Engineer: The target is an acyl carrier protein from Bacillaceae, and the binder is an antibody Fv.

Target sequence: MKIAFEIVAKHISEIAHVPIDNIKKESKFQDDLGIDSLKLVNLFIQLAEVTGVEFNRFLLAEDLKTVGGIYFAITKGEDNDNN

Starting design: VH: QVQLVESGGGVVQPGRSLRLSCAASGFAFSDFVMHWVRQAPGKGLEWVALILSDGSKQYYSDSVKGRFTISRDNSKNTLYLQLKSLRPDDTAVYYCVGSGFEDFKKPIFHWGQGTLVTVSS VL: DIQMTQSPSSLSASIGDRVTITCRASRHIDKALNWYQHKPGRAPKLLIYEASKLEAGVPSRFSGSGSGTDFTFTISSLQPEDFATYYCQQLGSIRWAFGGGTKVDIK

In silico complex, binder last:
Amino acid sequence: MKIAFEIVAKHISEIAHVPIDNIKKESKFQDDLGIDSLKLVNLFIQLAEVTGVEFNRFLLAEDLKTVGGIYFAITKGEDNDNN
Amino acid sequence: QVQLVESGGGVVQPGRSLRLSCAASGFAFSDFVMHWVRQAPGKGLEWVALILSDGSKQYYSDSVKGRFTISRDNSKNTLYLQLKSLRPDDTAVYYCVGSGFEDFKKPIFHWGQGTLVTVSS
Amino acid sequence: DIQMTQSPSSLSASIGDRVTITCRASRHIDKALNWYQHKPGRAPKLLIYEASKLEAGVPSRFSGSGSGTDFTFTISSLQPEDFATYYCQQLGSIRWAFGGGTKVDIK
Repeated sequence: MKIAFEIVAKHISEIAHVPIDNIKKESKFQDDLGIDSLKLVNLFIQLAEVTGVEFNRFLLAEDLKTVGGIYFAITKGEDNDNN
Repeated sequence: QVQLVESGGGVVQPGRSLRLSCAASGFAFSDFVMHWVRQAPGKGLEWVALILSDGSKQYYSDSVKGRFTISRDNSKNTLYLQLKSLRPDDTAVYYCVGSGFEDFKKPIFHWGQGTLVTVSS
Repeated sequence: DIQMTQSPSSLSASIGDRVTITCRASRHIDKALNWYQHKPGRAPKLLIYEASKLEAGVPSRFSGSGSGTDFTFTISSLQPEDFATYYCQQLGSIRWAFGGGTKVDIK
């Protein structure tokens, strides 16, 4: 089952205290959302807890700068089976 | 310059309590997830606990759960570990460790030099 | 929890030898693995992160490889300053776990 982007965006909104309307796949954590690199481990721990996704997916994401990059890391193993 | 300095170790009898402190400087302590890691004499490294950057949630290894409490005071840039009901197998060097990310690419791990806790009759 | 099995527990080698240390994770952790050097009286020093990436300032004789569950750490030509205990650390979970360590003695 594929985790919907809107669910991930809701969790980021709650964890980072950012309005959900500001959160899009292209949103940059630092420039658009005010989330600096130092805070990423804290965000990843909380996202892993609420999504049930293995922590290493966040840690090893290819694009750590954007919400879309993290969304891709979360959904990578879920693939197109559920389109 | 980044520093983590642990203190509060010492020799105590079984069943007693200690409070360890870790003073942080040279980095944005309040942005880091903080951990305790220990090493018993002649043994390997063992993760003990972590606390989220705002102090809102804590996680413990099974070996210390219910006996140890991790906490932090971000206004003082200090991490704490309260050790209760100490046992001889809690004897170890205790390290303070911070984790974060640099430039959205590279993980950061800041380690202290450790403080020795000896629990013996 | 994810357990790490590290081998060997100790080894003796001559200066210039190639040293190989292995770690196995109890479940798949992709490349979420660090290698540390630990000398008595000092904090552990990060050498390798993400299984194979060399930390800044670490000599190129140190290397790591592997993904999934099986990981290898190599010192290509052992130097006198490499006498230490080496640990792997899994970061597949927020609950860190370390291998049992490998004590490298220079012979």

Where is the site?

Analyst: It is mostly helical, running through S37 to E49 and F55 to L60, with F29, Q30 and loop residues such as D36, E54, L64 and K65 alongside. Bare residue names belong to the target, while H: and L: mark the binder's heavy and light chains, each numbered sequentially. All structures and outcomes here are predictions from modeled complexes, not measurements.

Engineer: Would H:S53→R + H:G100→L be preferred over the starting design, our baseline?

Analyst: No, the baseline is predicted to bind far better. H:S53 in CDR-H2 hydrogen-bonds to N42, and H:G100 in CDR-H3 grazes L38 and V41. The variant has no reliable pose. Added bulk may crowd the helix, but neither substitution can be singled out.

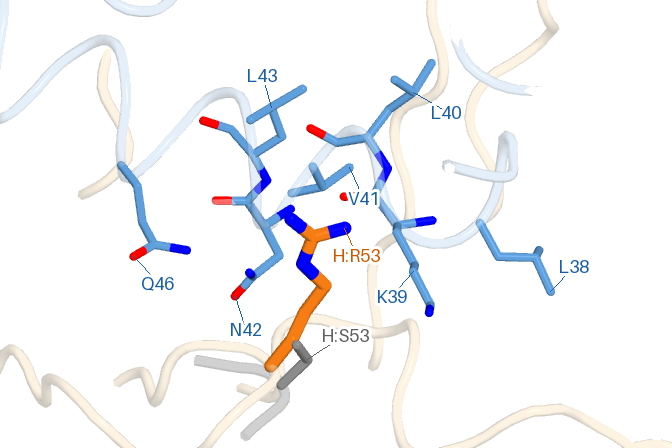
H:S53→R is overlaid on the earlier pose near L38, N42 and Q46, with the old side chain gray, the new one orange and target residues blue. Throughout, dashed lines are the polar contacts of just the one model drawn; the text goes by what most predictions agree on, which may be fewer bonds.

Engineer: If I introduce H:G100→S alone, does binding go down?

Analyst: Yes, predicted binding drops sharply. The serine finds no stable contact, and its neighbor H:F101 loses a backbone hydrogen bond to S37. H:F32 also leaves L38, and H:V33 leaves N42. In this setting, even a small side chain seems to unsettle the loop.

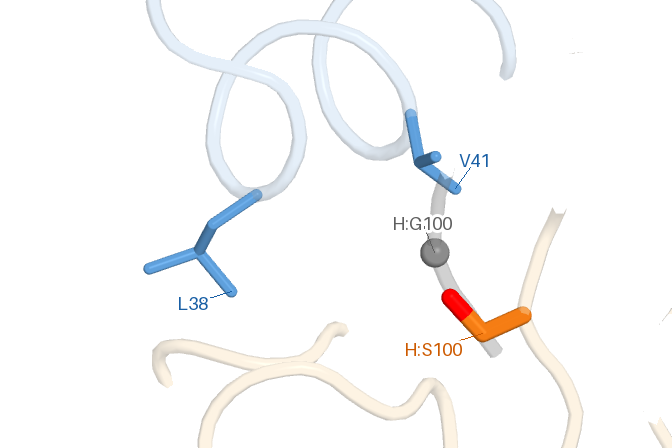
H:G100→S is shown with L38 and V41.

Engineer: Explain what H:F101→M does to binding.

Analyst: It enhances predicted binding and joins the baseline. The phenylalanine in CDR-H3 rests against L40, V41, F44, L59 and L64. Methionine keeps L40, V41 and L64, plus the backbone hydrogen bonds to S37 and L38. It reaches less of this hydrophobic patch, so the gain may come from a flexible chain fitting more comfortably than a rigid ring.

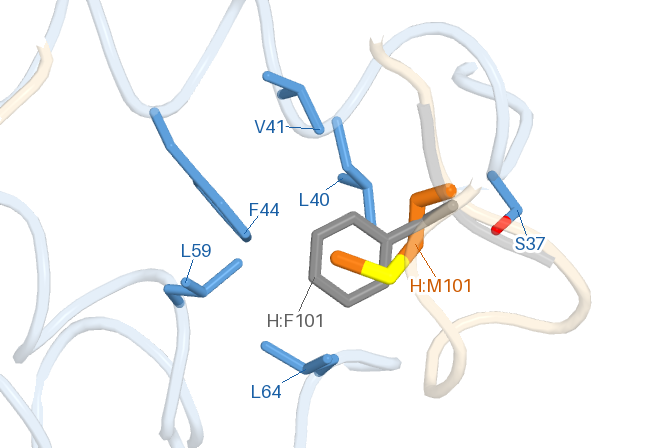
H:F101→M is shown with L40, V41, F44, L59 and L64.

Engineer: Would H:V33→D be preferred over that baseline?

Analyst: No, its predicted binding is far weaker. The valine in CDR-H1 nestles against V41, N42 and I45, which aspartate only brushes, and H:D31 and H:F32 lose contacts too. A charge is probably costly on this largely nonpolar surface.

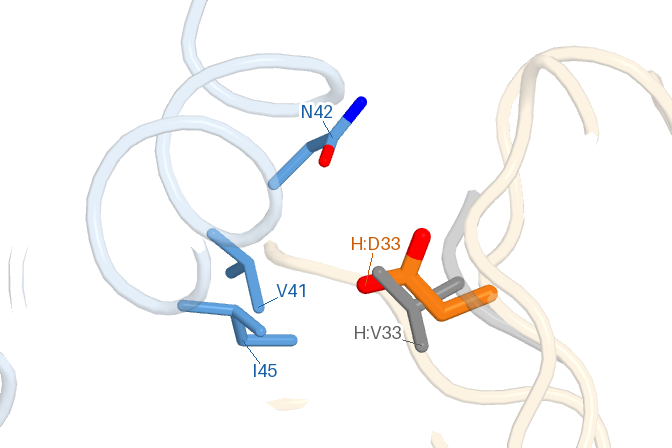
H:V33→D is shown with V41, N42 and I45.

Engineer: If I introduce H:D103→L + H:F104→L, does binding go down?

Analyst: Yes, the predicted drop is large. Both original CDR-H3 residues hydrogen-bond to S37 through their backbones, and the ring also lies against Q30, D36, L40, L64 and K65. The variant yields no trustworthy pose, so the loss cannot be divided between them.

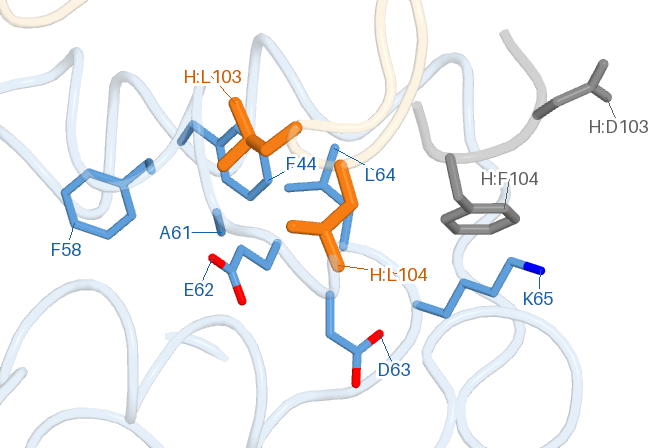
H:D103→L + H:F104→L is overlaid on the earlier pose near F44, D63, L64 and K65.

Engineer: Explain what L:G92→D does.

Analyst: It greatly impairs predicted binding. The glycine in CDR-L3 makes a backbone hydrogen bond with N56. Aspartate keeps it and adds bonds to F55 and N56, but brings a negative charge near E54. Repulsion, or the loss of glycine's backbone freedom, may outweigh those additions.

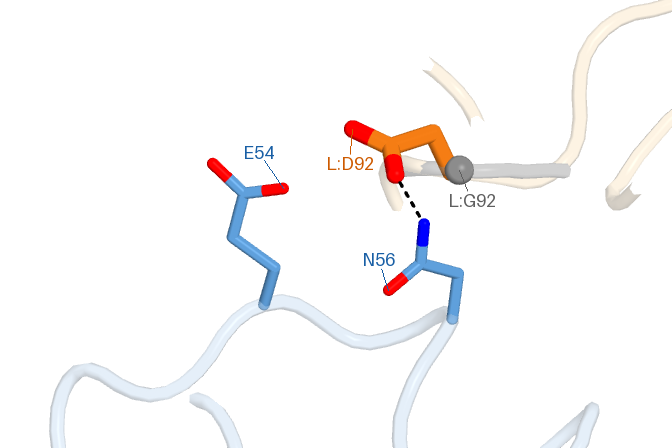
L:G92→D is shown with E54 and N56.

Engineer: Would H:F104→P + L:D30→Y be preferred?

Analyst: No, the baseline is expected to bind far better. Proline removes the broad ring contact and cannot donate a backbone hydrogen bond, while tyrosine adds bulk where L:D30 in CDR-L1 meets L60. The variant's pose is too uncertain to show which matters.

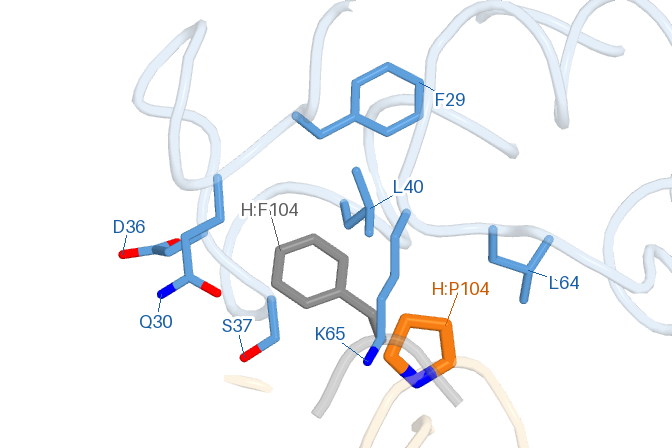
H:F104→P is shown with Q30, S37, L40, L64 and K65.

Engineer: If I introduce H:G100→S now, with H:M101 present, does binding go down?

Analyst: No, predicted binding goes up, and the serine is carried forward. Where glycine only skimmed L38 and V41, serine hydrogen-bonds to the L38 backbone. The same substitution did badly beside H:F101, so methionine plausibly lets the loop settle where that bond can form.

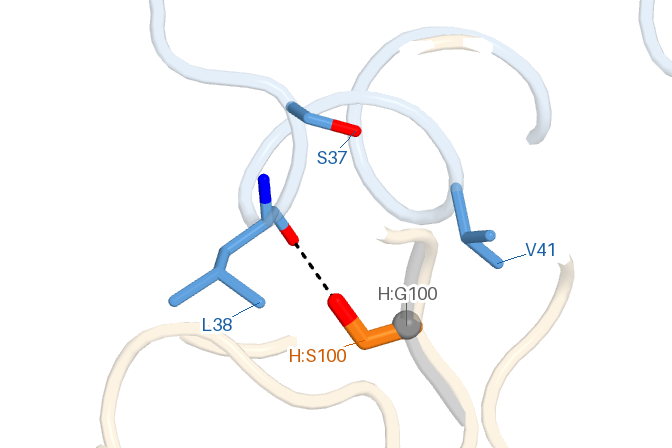
H:G100→S is shown with S37, L38 and V41.

Engineer: Explain what H:F104→H + L:E50→G does.

Analyst: It severely impairs predicted binding. Histidine keeps most of the phenylalanine's contacts, losing F29 but gaining a hydrogen bond to the I35 backbone. Glycine in CDR-L2 gives up the glutamate's contact with L60. Either a more polar ring beside L40 and L64 or the lost cover on L60 could be responsible.

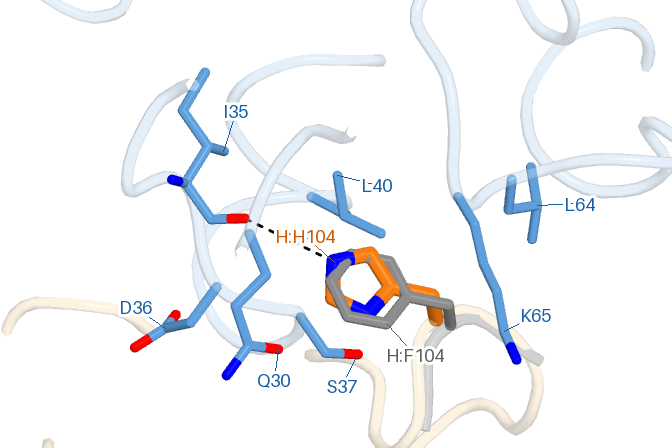
H:F104→H is shown with I35, S37, L40 and L64.

Engineer: Would H:V33→L + H:S100→G be preferred?

Analyst: No, the baseline is far ahead in predicted binding. Leucine keeps V41 and I45 but loses N42, and glycine forfeits the bond to L38. H:M101 also loses its backbone bond to L38, and H:D31 its salt bridge with K39. Undoing the serine probably contributes, though leucine's share is unknown.

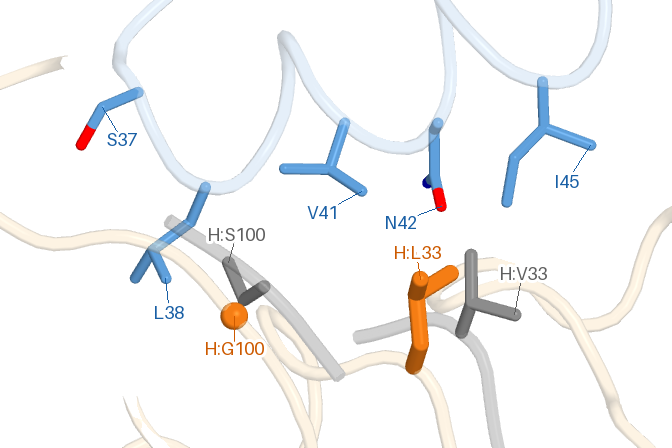
H:V33→L + H:S100→G is shown with L38, V41, N42 and I45.

Engineer: If I introduce L:I29→Y + L:A32→V, does binding go down?

Analyst: Yes, it is predicted to drop. In CDR-L1, tyrosine trades the isoleucine's backbone bond to N56 for a hydrogen bond to E54 and packing against both. Valine reaches L59 as well as the alanine's L60. However, L:E50 loses L60 and L:L91 loses L59, so the larger residues may be displacing their neighbors.

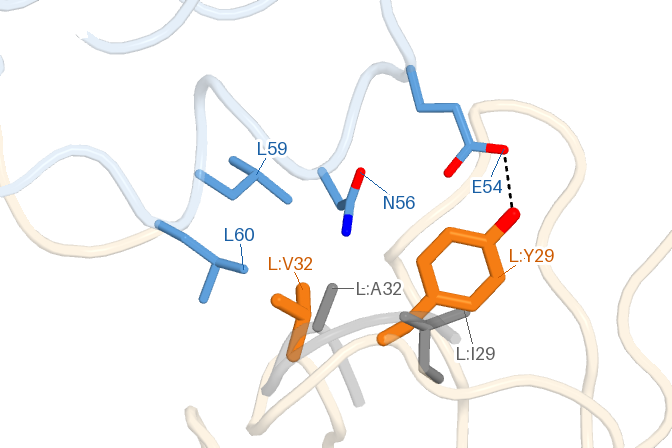
L:I29→Y + L:A32→V is shown with E54, N56, L59 and L60.

Engineer: Explain what H:F104→L does by itself.

Analyst: It sharply impairs predicted binding. Leucine retains L40 and L64 but loses F29, Q30, D36, S37 and K65, including the backbone bond to S37. H:V33 also slips off V41 and N42. Hydrophobicity alone appears insufficient, and the breadth of the phenyl ring probably matters.

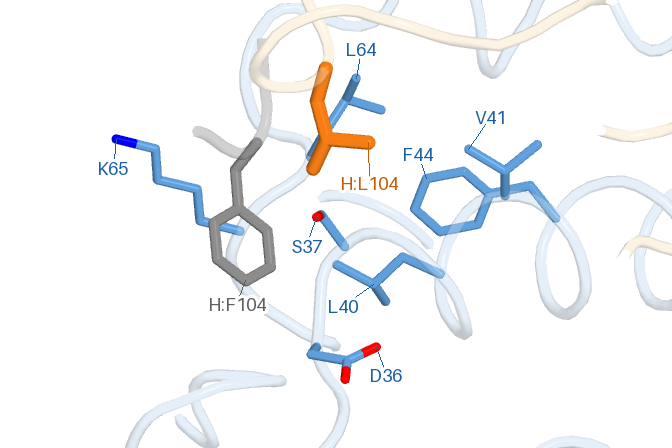
H:F104→L is shown with D36, S37, L40, L64 and K65.

Engineer: Would L:A32→V alone be preferred?

Analyst: No, the baseline is predicted to bind better. Valine touches N56 as well as L60, but L:E50 and L:L91 again lose their contacts, and L:I29 loses its bond to N56. Valine thus produces these losses without the tyrosine, which suggests there is little spare room here.

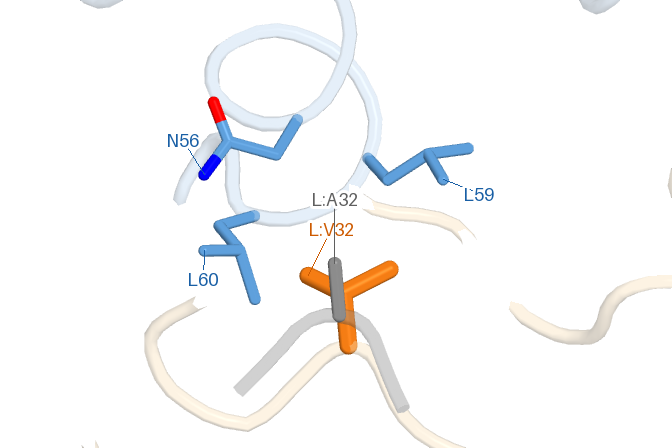
L:A32→V is shown with N56, L59 and L60.

Engineer: If I introduce H:D31→T, does binding go down?

Analyst: Yes, predicted binding falls. This CDR-H1 aspartate sits near the similarly charged D36, but forms a salt bridge with K39. Threonine rests against L38 and K39 without either charge interaction. The bridge seems to be worth more than relief from the repulsion.

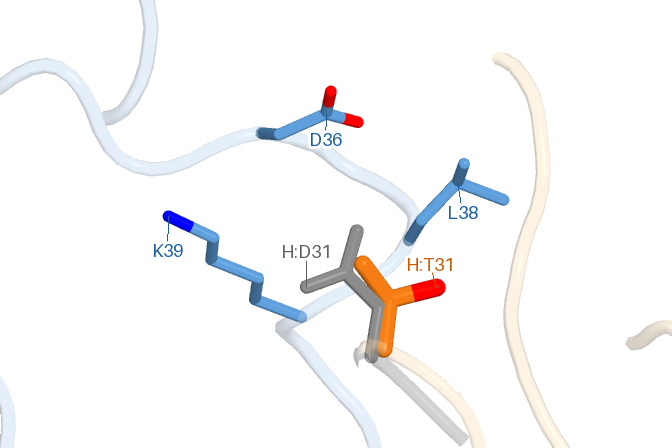
H:D31→T is shown with D36, L38 and K39.

Engineer: Explain what H:L52→I + H:S99→F does.

Analyst: It enhances predicted binding, and both enter the baseline. In CDR-H2, isoleucine keeps Q46 but lets go of I45. In CDR-H3, phenylalanine lies against V41 and F55, where serine hardly reached V41. E49 loses its salt bridge with H:K57 and hydrogen bond with H:Y59, while gaining contact with L:I94. New hydrophobic burial is a plausible explanation, but neither substitution is tested alone.

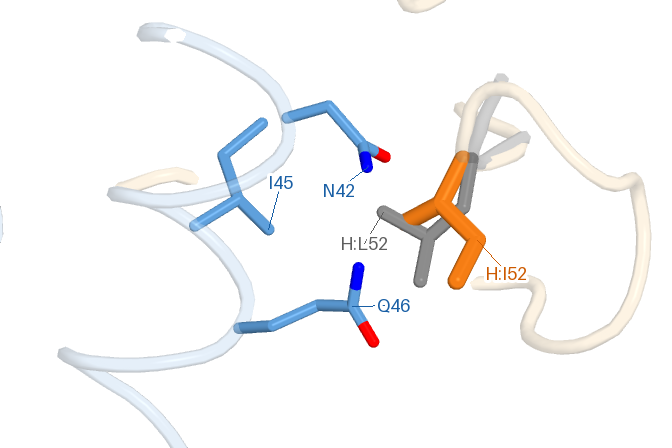
H:L52→I is shown with N42, I45 and Q46.

Engineer: Would L:D30→N be preferred?

Analyst: No, neither is predicted to bind appreciably better, so the baseline stays. Asparagine meets L60 just as aspartate does, suggesting the charge matters little. Nearby, L:G92 gains a backbone bond to N56 as L:I29 loses one, and the H:E102 bond to S37 and L:L91 contact with L59 disappear at no evident net cost.

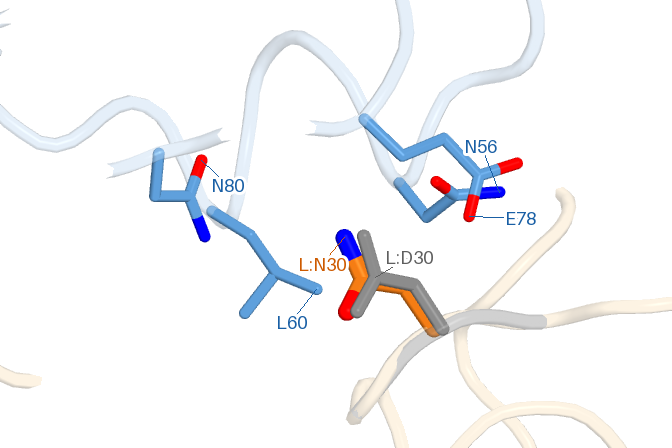
L:D30→N is shown with N56 and L60.

Engineer: Which design comes out best overall?

Analyst: The one carrying H:L52→I + H:S99→F + H:G100→S + H:F101→M. It is predicted to bind far better than the start, with a confidently modeled interface.

Final design: VH: QVQLVESGGGVVQPGRSLRLSCAASGFAFSDFVMHWVRQAPGKGLEWVALIISDGSKQYYSDSVKGRFTISRDNSKNTLYLQLKSLRPDDTAVYYCVGFSMEDFKKPIFHWGQGTLVTVSS VL: DIQMTQSPSSLSASIGDRVTITCRASRHIDKALNWYQHKPGRAPKLLIYEASKLEAGVPSRFSGSGSGTDFTFTISSLQPEDFATYYCQQLGSIRWAFGGGTKVDIK

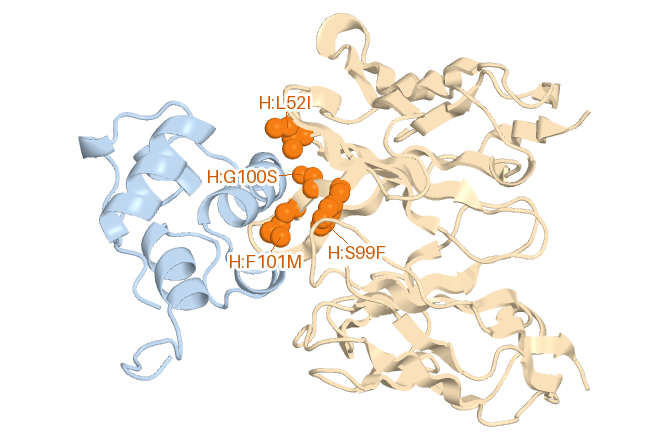
The final complex shows the target in pale blue and the binder in pale orange, with side chains that differ from the start as orange spheres.

Engineer: What does this target want from a binder?

Analyst: The predictions favor a CDR-H3 that hydrogen-bonds to S37 and L38 while covering the hydrophobic surface beside them. That means phenylalanine at H:104, flexible methionine at H:101 and, with that methionine present, serine at H:100. H:F99 against V41 and F55 is favored together with H:I52.

Around this core, they favor nonpolar H:V33 against V41 and I45, acidic H:D31 beside K39, and small L:G92 and L:A32 near N56 and L60. H:S53 supplies hydrogen bonds to N42, and L:30 accepts aspartate or asparagine.

They disfavor acidic side chains at H:33 or L:92, added bulk at L:32, and giving up the phenyl ring at H:104. Extra contacts are no guarantee of better predicted binding, especially when they cost the neighboring residues theirs.